The target is a Bet v I/Major latex protein domain-containing protein from Caryophyllales.

Target sequence: MAGLKRKLEGEIEIRVAGGDAFHELFQEKPHDIANIHPEFVQGCDLHHGSFGKPGSKICWNYTLDGKVQKGKQVLDVVDEKNKIIKFRMLEGDLMEDYNTFVITYQVIPKGEELSLVTWTFEYEKKHPGVPEPSSLMDELLKLAKEIDDHHHRQDK

Starting minibinder sequence: MEEELRKLAEKWAKEGNVEEFLEELEKLAEDLDLEEVSIKFDSEGKAKSVILVFLDEDGEEVPVLINADGSIPKEDVERFKRFLEEWQEERR

Folding the sequences together gives this model.
């Protein structure tokens, strides 16, 4: 079962303006995320290309389960129309336990007032004893809510 | 085998431990052609459902949805039963 492909999906409803702000942060100014949810994300460094462009490489500094970690990723897909970004993990603490790890989000309109933010992990464990990355999913869902809340505090 | 799956789903509903559920499930299904495990989380970061995707002898996907409340849709139970019958006949 070590080569078994795994998929985790999570979703959260946020306000439309929060969803727009969420996509803008990841596409244009991901370094500002550390100002919004510093308990989880401490920083983001551009290693190749330009922010929000396919083929760009970004290194994140984050804290997960009480441990400071790093992760390098390449942006495989940036779909501005559908508000999708797909991140493929290249290196970092996470990749010590996984052969592959791909993270995708999408911001989907749900009528005039709400948007749905989805996070999808597609991964392959190095061995069956590797836990599911549920704590990372939890933090990414919280991040979407924190971005929404932060945006609306500034709105006034 | 479907009764053992139901027992695991009921244990997950009672105890709330998706990691243990998946661990026991993988042991139960080790001889089956399990292609993918998909876990769906709610907005609070709790596992809401699991989808198992098996491959039949023709390479077609056989999905089975298991909810965190222990329920499995009737269509998924019947689909899984037919898959198991086909699997057993292939192993004779």
């Amino acid at each position: 079962m070590a080569g078994l492909k795994r998929k985790l999906e999570g979703e959260i409803e946020i306000r439309v303006a929060g969803g727009d702000a969420f996509h803008e942060l990841f596409q244009e100014k991901p370094h500002d995320i550390a100002n919004i949810h510093p308990e989880f994300v401490q920083g983001c460094d551009l290693h190749h290309g330009s922010f929000g462009k396919p083929g760009s490489k970004i290194c994140w500094n984050y804290t997960l389960d009480g441990k400071v970690q790093k992760g390098k990723q390449v942006l495989d897909v940036v779909d501005e129309k559908n508000k999708i970004i797909k991140f493929r993990m290249l290196e970092g603490d996470l990749m010590e336990d996984y052969n592959t790890f791909v993270i995708t989000y999408q911001v989907i309109p749900k009528g005039e007032e709400l948007s749905l933010v989805t996070w999808t992990f597609e991964y392959e464990k190095k061995h069956p004893g590797v836990p599911e990355p549920s704590s990372l999913m939890d933090e990414l869902l919280k991040l979407a809510k924190e971005i929404d809340d932060h945006h609306h505090r500034q709105d006034k | 085998m479907e009764e053992e799956l139901r027992k695991l789903a009921e244990k997950w509903a009672k105890e709330g431990n998706v990691e243990e559920f998946l661990e026991e499930l993988e042991k139960l299904a080790e001889d089956l052609d399990l292609e993918e495990v998909s876990i769906k989380f709610d907005s609070e970061g709790k596992a809401k459902s699991v989808i198992l995707v098996f491959l039949d002898e023709d390479g077609e996907e056989v999905p089975v949805l298991i909810n965190a409340d222990g329920s499995i849709p009737k269509e998924d139970v019947e689909r899984f039963k037919r898959f198991l019958e086909e699997w057993q006949e292939e192993r004779r």

All structures and outcomes here are computed predictions, with nothing measured in a lab.

## Variant 1

Problem: Is V37I+N67Y predicted to bind worse than the starting design?

Solution: No, better, and it becomes the incumbent, the design on which further mutations are made. Binder position 37 lies in the first strand, which pairs with a target strand. Like valine, the larger isoleucine touches target L4 and forms backbone hydrogen bonds with K5 and K7, but it loses contact with R6. Binder E26 also loses contact with target M1. Position 67, in the binder's third strand, has no steady target contact before or after. These contacts do not explain the gain, and neither mutation can be credited alone.

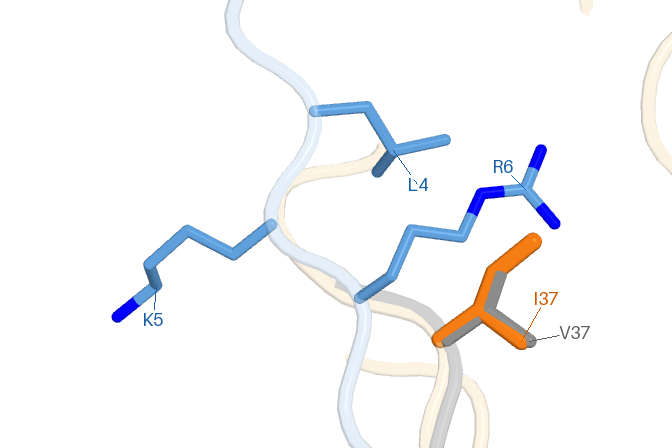
V37I near target L4, K5 and R6, with the old side chain gray, the new one orange and target residues blue. These views use one predicted model apiece and draw its polar contacts as dashes; only those that persist from model to model count as bonds in the text.

## Variant 2

Problem: Does E19R+E36D improve predicted binding?

Solution: No, it is a large regression. In the incumbent, E19 on the second helix touches target P131 and E132 and hydrogen-bonds to the E132 backbone. Binder E36, in the first strand, touches target K5 and forms a salt bridge with K7. The variant cannot be placed reliably on the target. Arginine could relieve repulsion from target E132, but may sacrifice the hydrogen bond, while the shorter aspartate may reach K7 poorly.

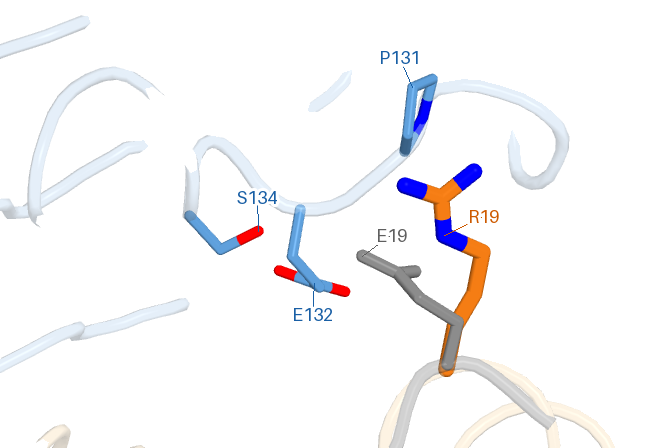
E19R near target P131, E132 and S134, with the variant laid onto the incumbent's pose.

## Variant 3

Problem: Which tag fits the predicted binding of I37L+K40F: better, worse or tie?

Solution: Worse. Both mutations lie in the binder's first strand, and the modelled binding arrangement becomes uncertain. Leucine lacks the strand-favoring beta branch of I37, which rests against target L4, and phenylalanine cannot keep the K40 salt bridge to target E11. Either change could be responsible.

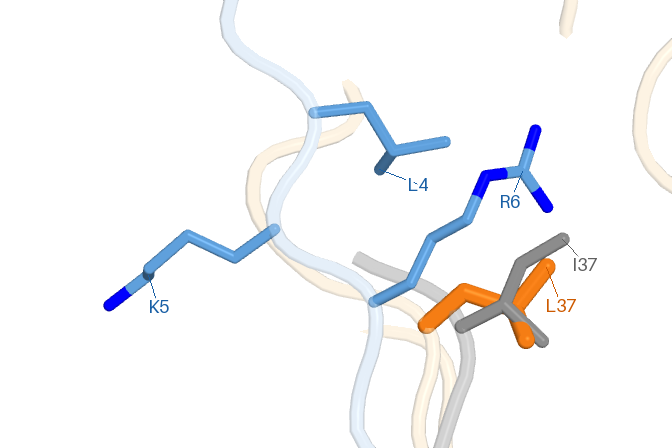
I37L near target L4, K5 and R6.

## Variant 4

Problem: Does G45H leave predicted affinity intact?

Solution: Yes, it is about the same. Binder G45, in a loop, only grazes target D138, whereas histidine rests against D138 and L141. The added contact brings no clear benefit, and the mutation is not kept.

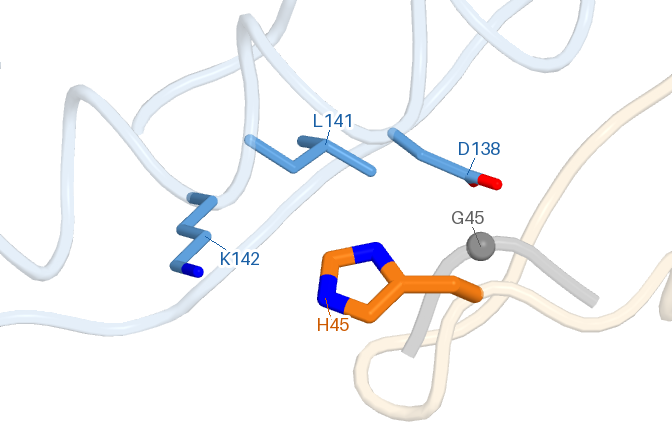
G45H near target D138, L141 and K142.

## Variant 5

Problem: Does L34P make the modelled association less stable?

Solution: Yes, much less stable. Binder L34, in the loop before the first strand, nestles against target M1 and L4. Proline shortens that hydrophobic reach and constrains the backbone, which may explain why no dependable pose emerges.

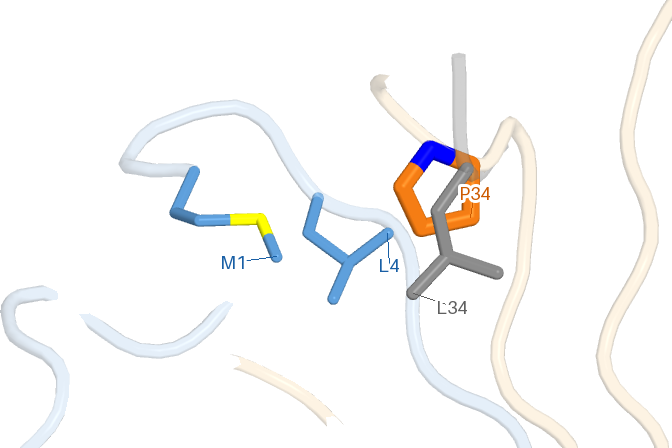
L34P near target M1 and L4.

## Variant 6

Problem: How should E36D+I39F rank against the incumbent in predicted binding?

Solution: Far below it. Binder I39 forms backbone hydrogen bonds with target K7 and E9 and sits against L8 and E132. An aromatic ring may crowd this part of the strand pairing, while aspartate may weaken the salt bridge from binder position 36 to target K7. The variant's placement is uncertain, and the two effects cannot be separated.

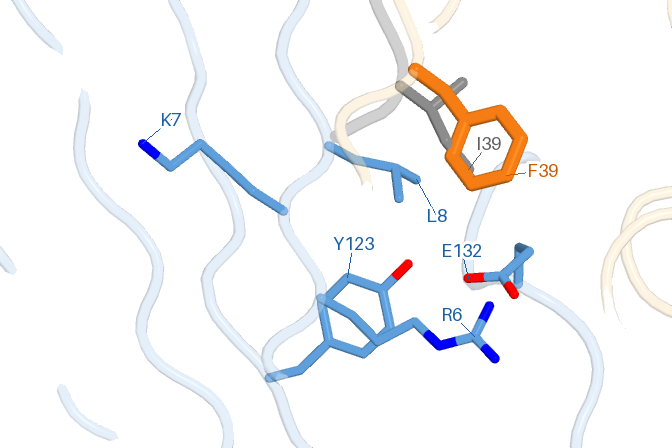
I39F near target R6, K7, L8, Y123 and E132, with the variant laid onto the incumbent's pose.

## Variant 7

Problem: Is L34N predicted to bind worse than the incumbent?

Solution: Yes, far worse. The variant's contacts are unresolved, but a short, polar asparagine is probably a poor substitute for leucine against the hydrophobic target residues M1 and L4.

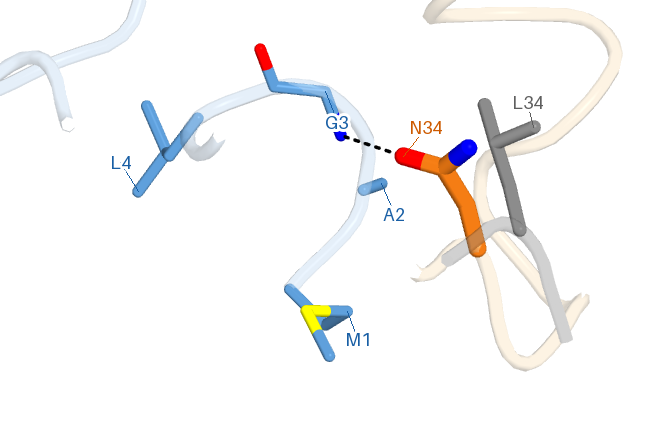
L34N near target M1, A2, G3 and L4.

## Variant 8

Problem: Does I37E+S38P represent an improvement in predicted binding?

Solution: No, a large regression. Incumbent I37 touches target L4, and its neighbor S38 touches target K7. Glutamate brings charge to a hydrophobic contact, while proline lacks a backbone NH and tends to distort strands. Either could upset the pairing, consistent with the lack of a reliable complex.

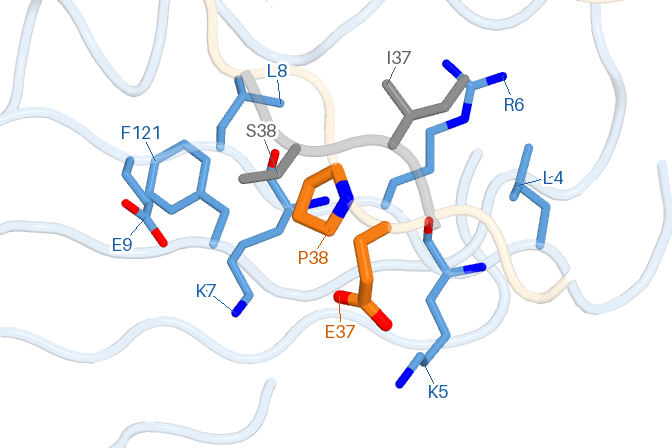
I37E+S38P near target L4 through E9 and F121, with the variant laid onto the incumbent's pose.

## Variant 9

Problem: Is L34K best tagged better, worse or tie for predicted binding?

Solution: Worse, by a wide margin. Lysine has a long hydrocarbon stem, but it is unbranched and ends in a charge, so it probably cannot reproduce leucine's fit against target M1 and L4. No trustworthy pose is available to confirm this.

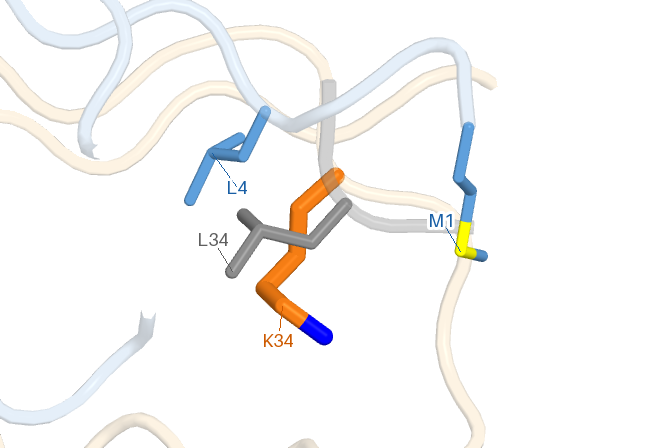
L34K near target M1 and L4.

## Variant 10

Problem: Does K48Y preserve the binder's expected affinity?

Solution: No, predicted affinity drops sharply. K48, in the binder's second strand, makes no steady target contact, and the tyrosine variant has no settled placement. The contacts do not explain this loss.

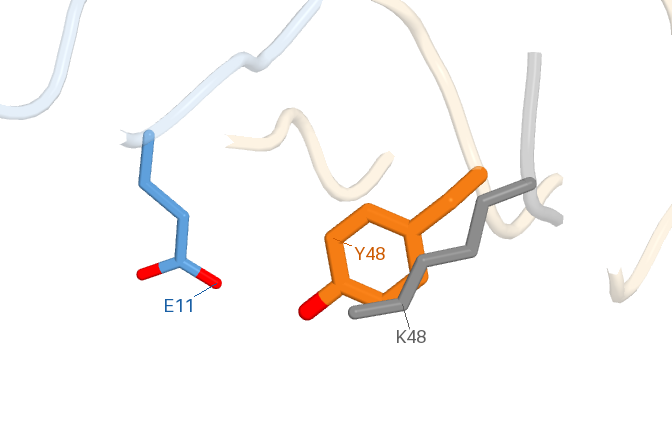
K48Y and target E11, with the variant laid onto the incumbent's pose.

## Variant 11

Problem: Does E30Y+E36V destabilize the modelled association?

Solution: Yes, greatly. Binder E30 sits in a loop without a steady target partner, whereas E36 meets target K5 and K7. Valine suits a strand but cannot form the salt bridge to K7. That loss is a plausible cause, though the new contacts are uncertain and E30Y may contribute.

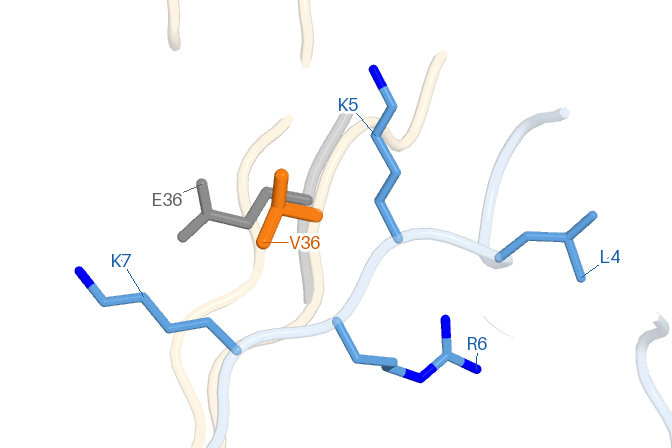
E36V near target L4, K5, R6 and K7.

## Variant 12

Problem: Where does L34V+E36K rank against the incumbent in predicted binding?

Solution: Far below it. Valine shortens the side chain facing target M1 and L4, and lysine puts a positive charge where glutamate meets target K5 and K7. Poorer packing and repulsion are both plausible, but neither is isolated, and the binder's position is unresolved.

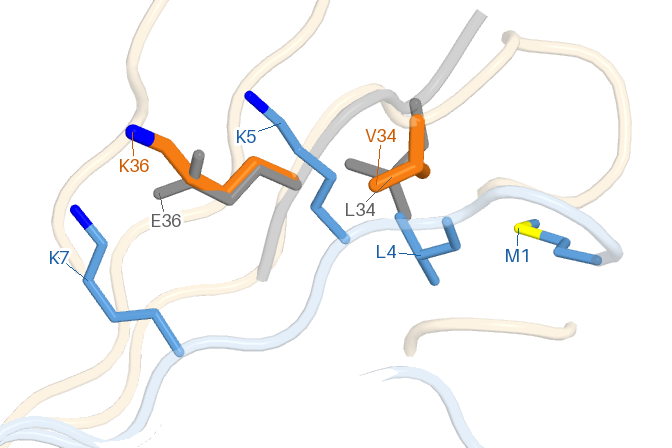
L34V+E36K near target M1, L4, K5 and K7, with the variant laid onto the incumbent's pose.

## Variant 13

Problem: Is E26R expected to bind worse than the incumbent?

Solution: Yes, far worse. E26, on the binder's second helix, forms a salt bridge with target R6 while lying near the like-charged E132. The arginine variant yields no convincing pose. Turning attraction to R6 into repulsion probably outweighs any benefit near E132.

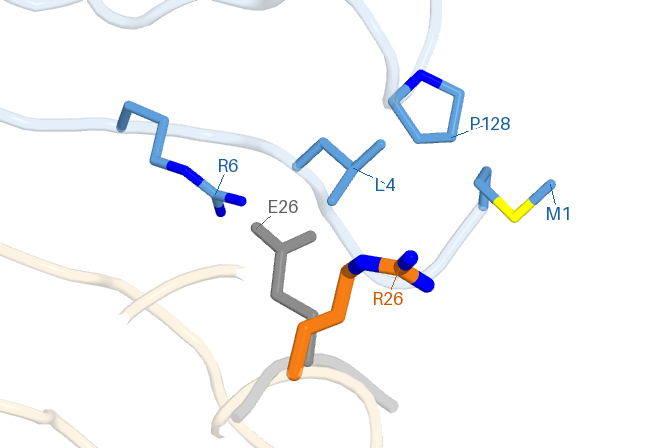
E26R near target M1, L4, R6 and P128.

## Variant 14

Problem: Does L34F improve computed binding?

Solution: No, it is a large step back. Phenylalanine keeps the position hydrophobic, yet the complex becomes uncertain. Its broad, flat ring may fit target M1 and L4 less well than leucine does.

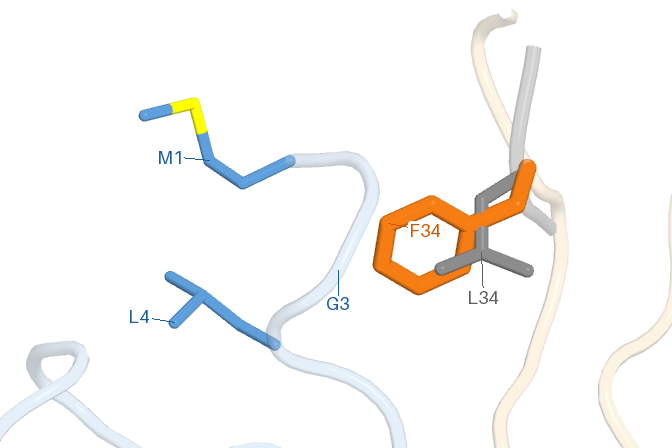
L34F near target M1, G3 and L4.

## Variant 15

Problem: Which tag does L34I earn for predicted binding: better, worse or tie?

Solution: Worse, and by a lot. Isoleucine matches leucine in size and hydrophobicity but branches closer to the backbone, and it too gives no reliable placement. Together with the other substitutions here, this suggests that leucine's particular shape matters, either for meeting target M1 and L4 or for setting the binder's loop.

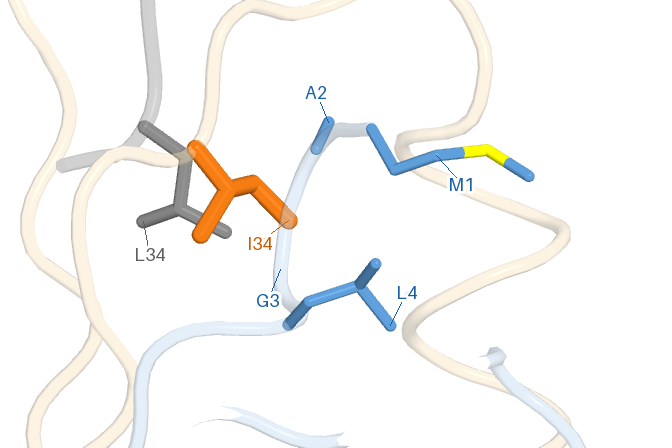
L34I near target M1, A2, G3 and L4.

## Variant 16

Problem: Does F41L leave predicted affinity unchanged?

Solution: No, predicted affinity rises greatly, and this variant becomes the incumbent. F41, in the binder's first strand, touches target L8 and the helix residues S134 and M137. Leucine keeps the L8 contact and the backbone hydrogen bond with target E9, adds packing against E9, and gives up the helix contacts. The salt bridge from binder K40 to target E11 also disappears. The smaller side chain may let the paired strands settle together more comfortably despite these losses.

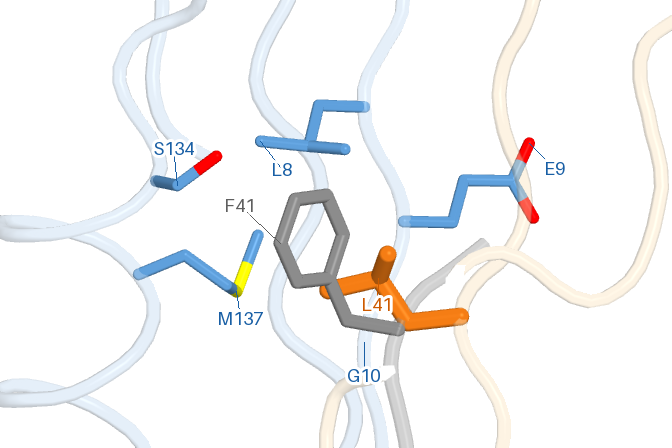
F41L near target L8, E9, G10, S134 and M137.

## What this target wants

The best design carries V37I+F41L+N67Y. It has a confidently modelled interface and is predicted to bind far better than the start.

Final sequence: MEEELRKLAEKWAKEGNVEEFLEELEKLAEDLDLEEISIKLDSEGKAKSVILVFLDEDGEEVPVLIYADGSIPKEDVERFKRFLEEWQEERR

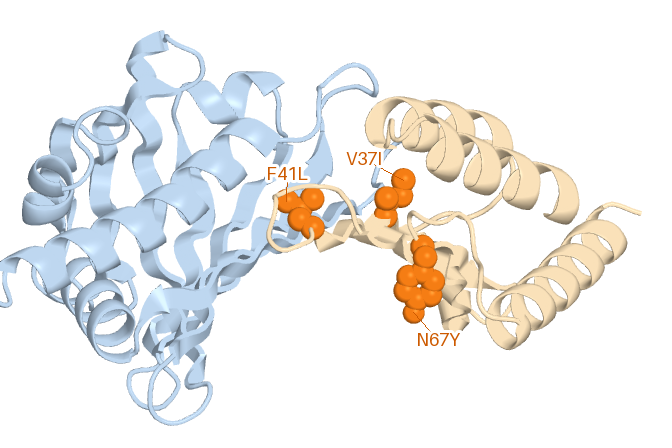
The final complex, with the target pale blue, the binder pale orange and side chains that differ from the start as orange spheres.

The predictions favor a binder strand paired with the target's N-terminal strand, with backbone hydrogen bonds from binder E35, I37, I39 and L41 to target K5, K7 and E9. Aliphatic side chains suit this surface: binder L34 and I37 against target L4, and binder I39 and L41 against target L8. Leucine outperforms every replacement tried at 34 and beats phenylalanine at 41. The support for I37 is less direct, since it arrives together with Y67.

Around this strand, the predictions favor glutamate at binder position 26, facing target R6, and probably at 36, beside target K5. Binder E19 and L22 add contact with target E132, though their separate contributions are untested.

Changes to avoid are replacing binder L34, reversing the charge at 26 and introducing K48Y. Paired mutations also caution, less firmly, against charge at 37, proline at 38 and aromatic rings at 39 or 40. Extra contact alone, as with G45H, does not ensure better predicted binding.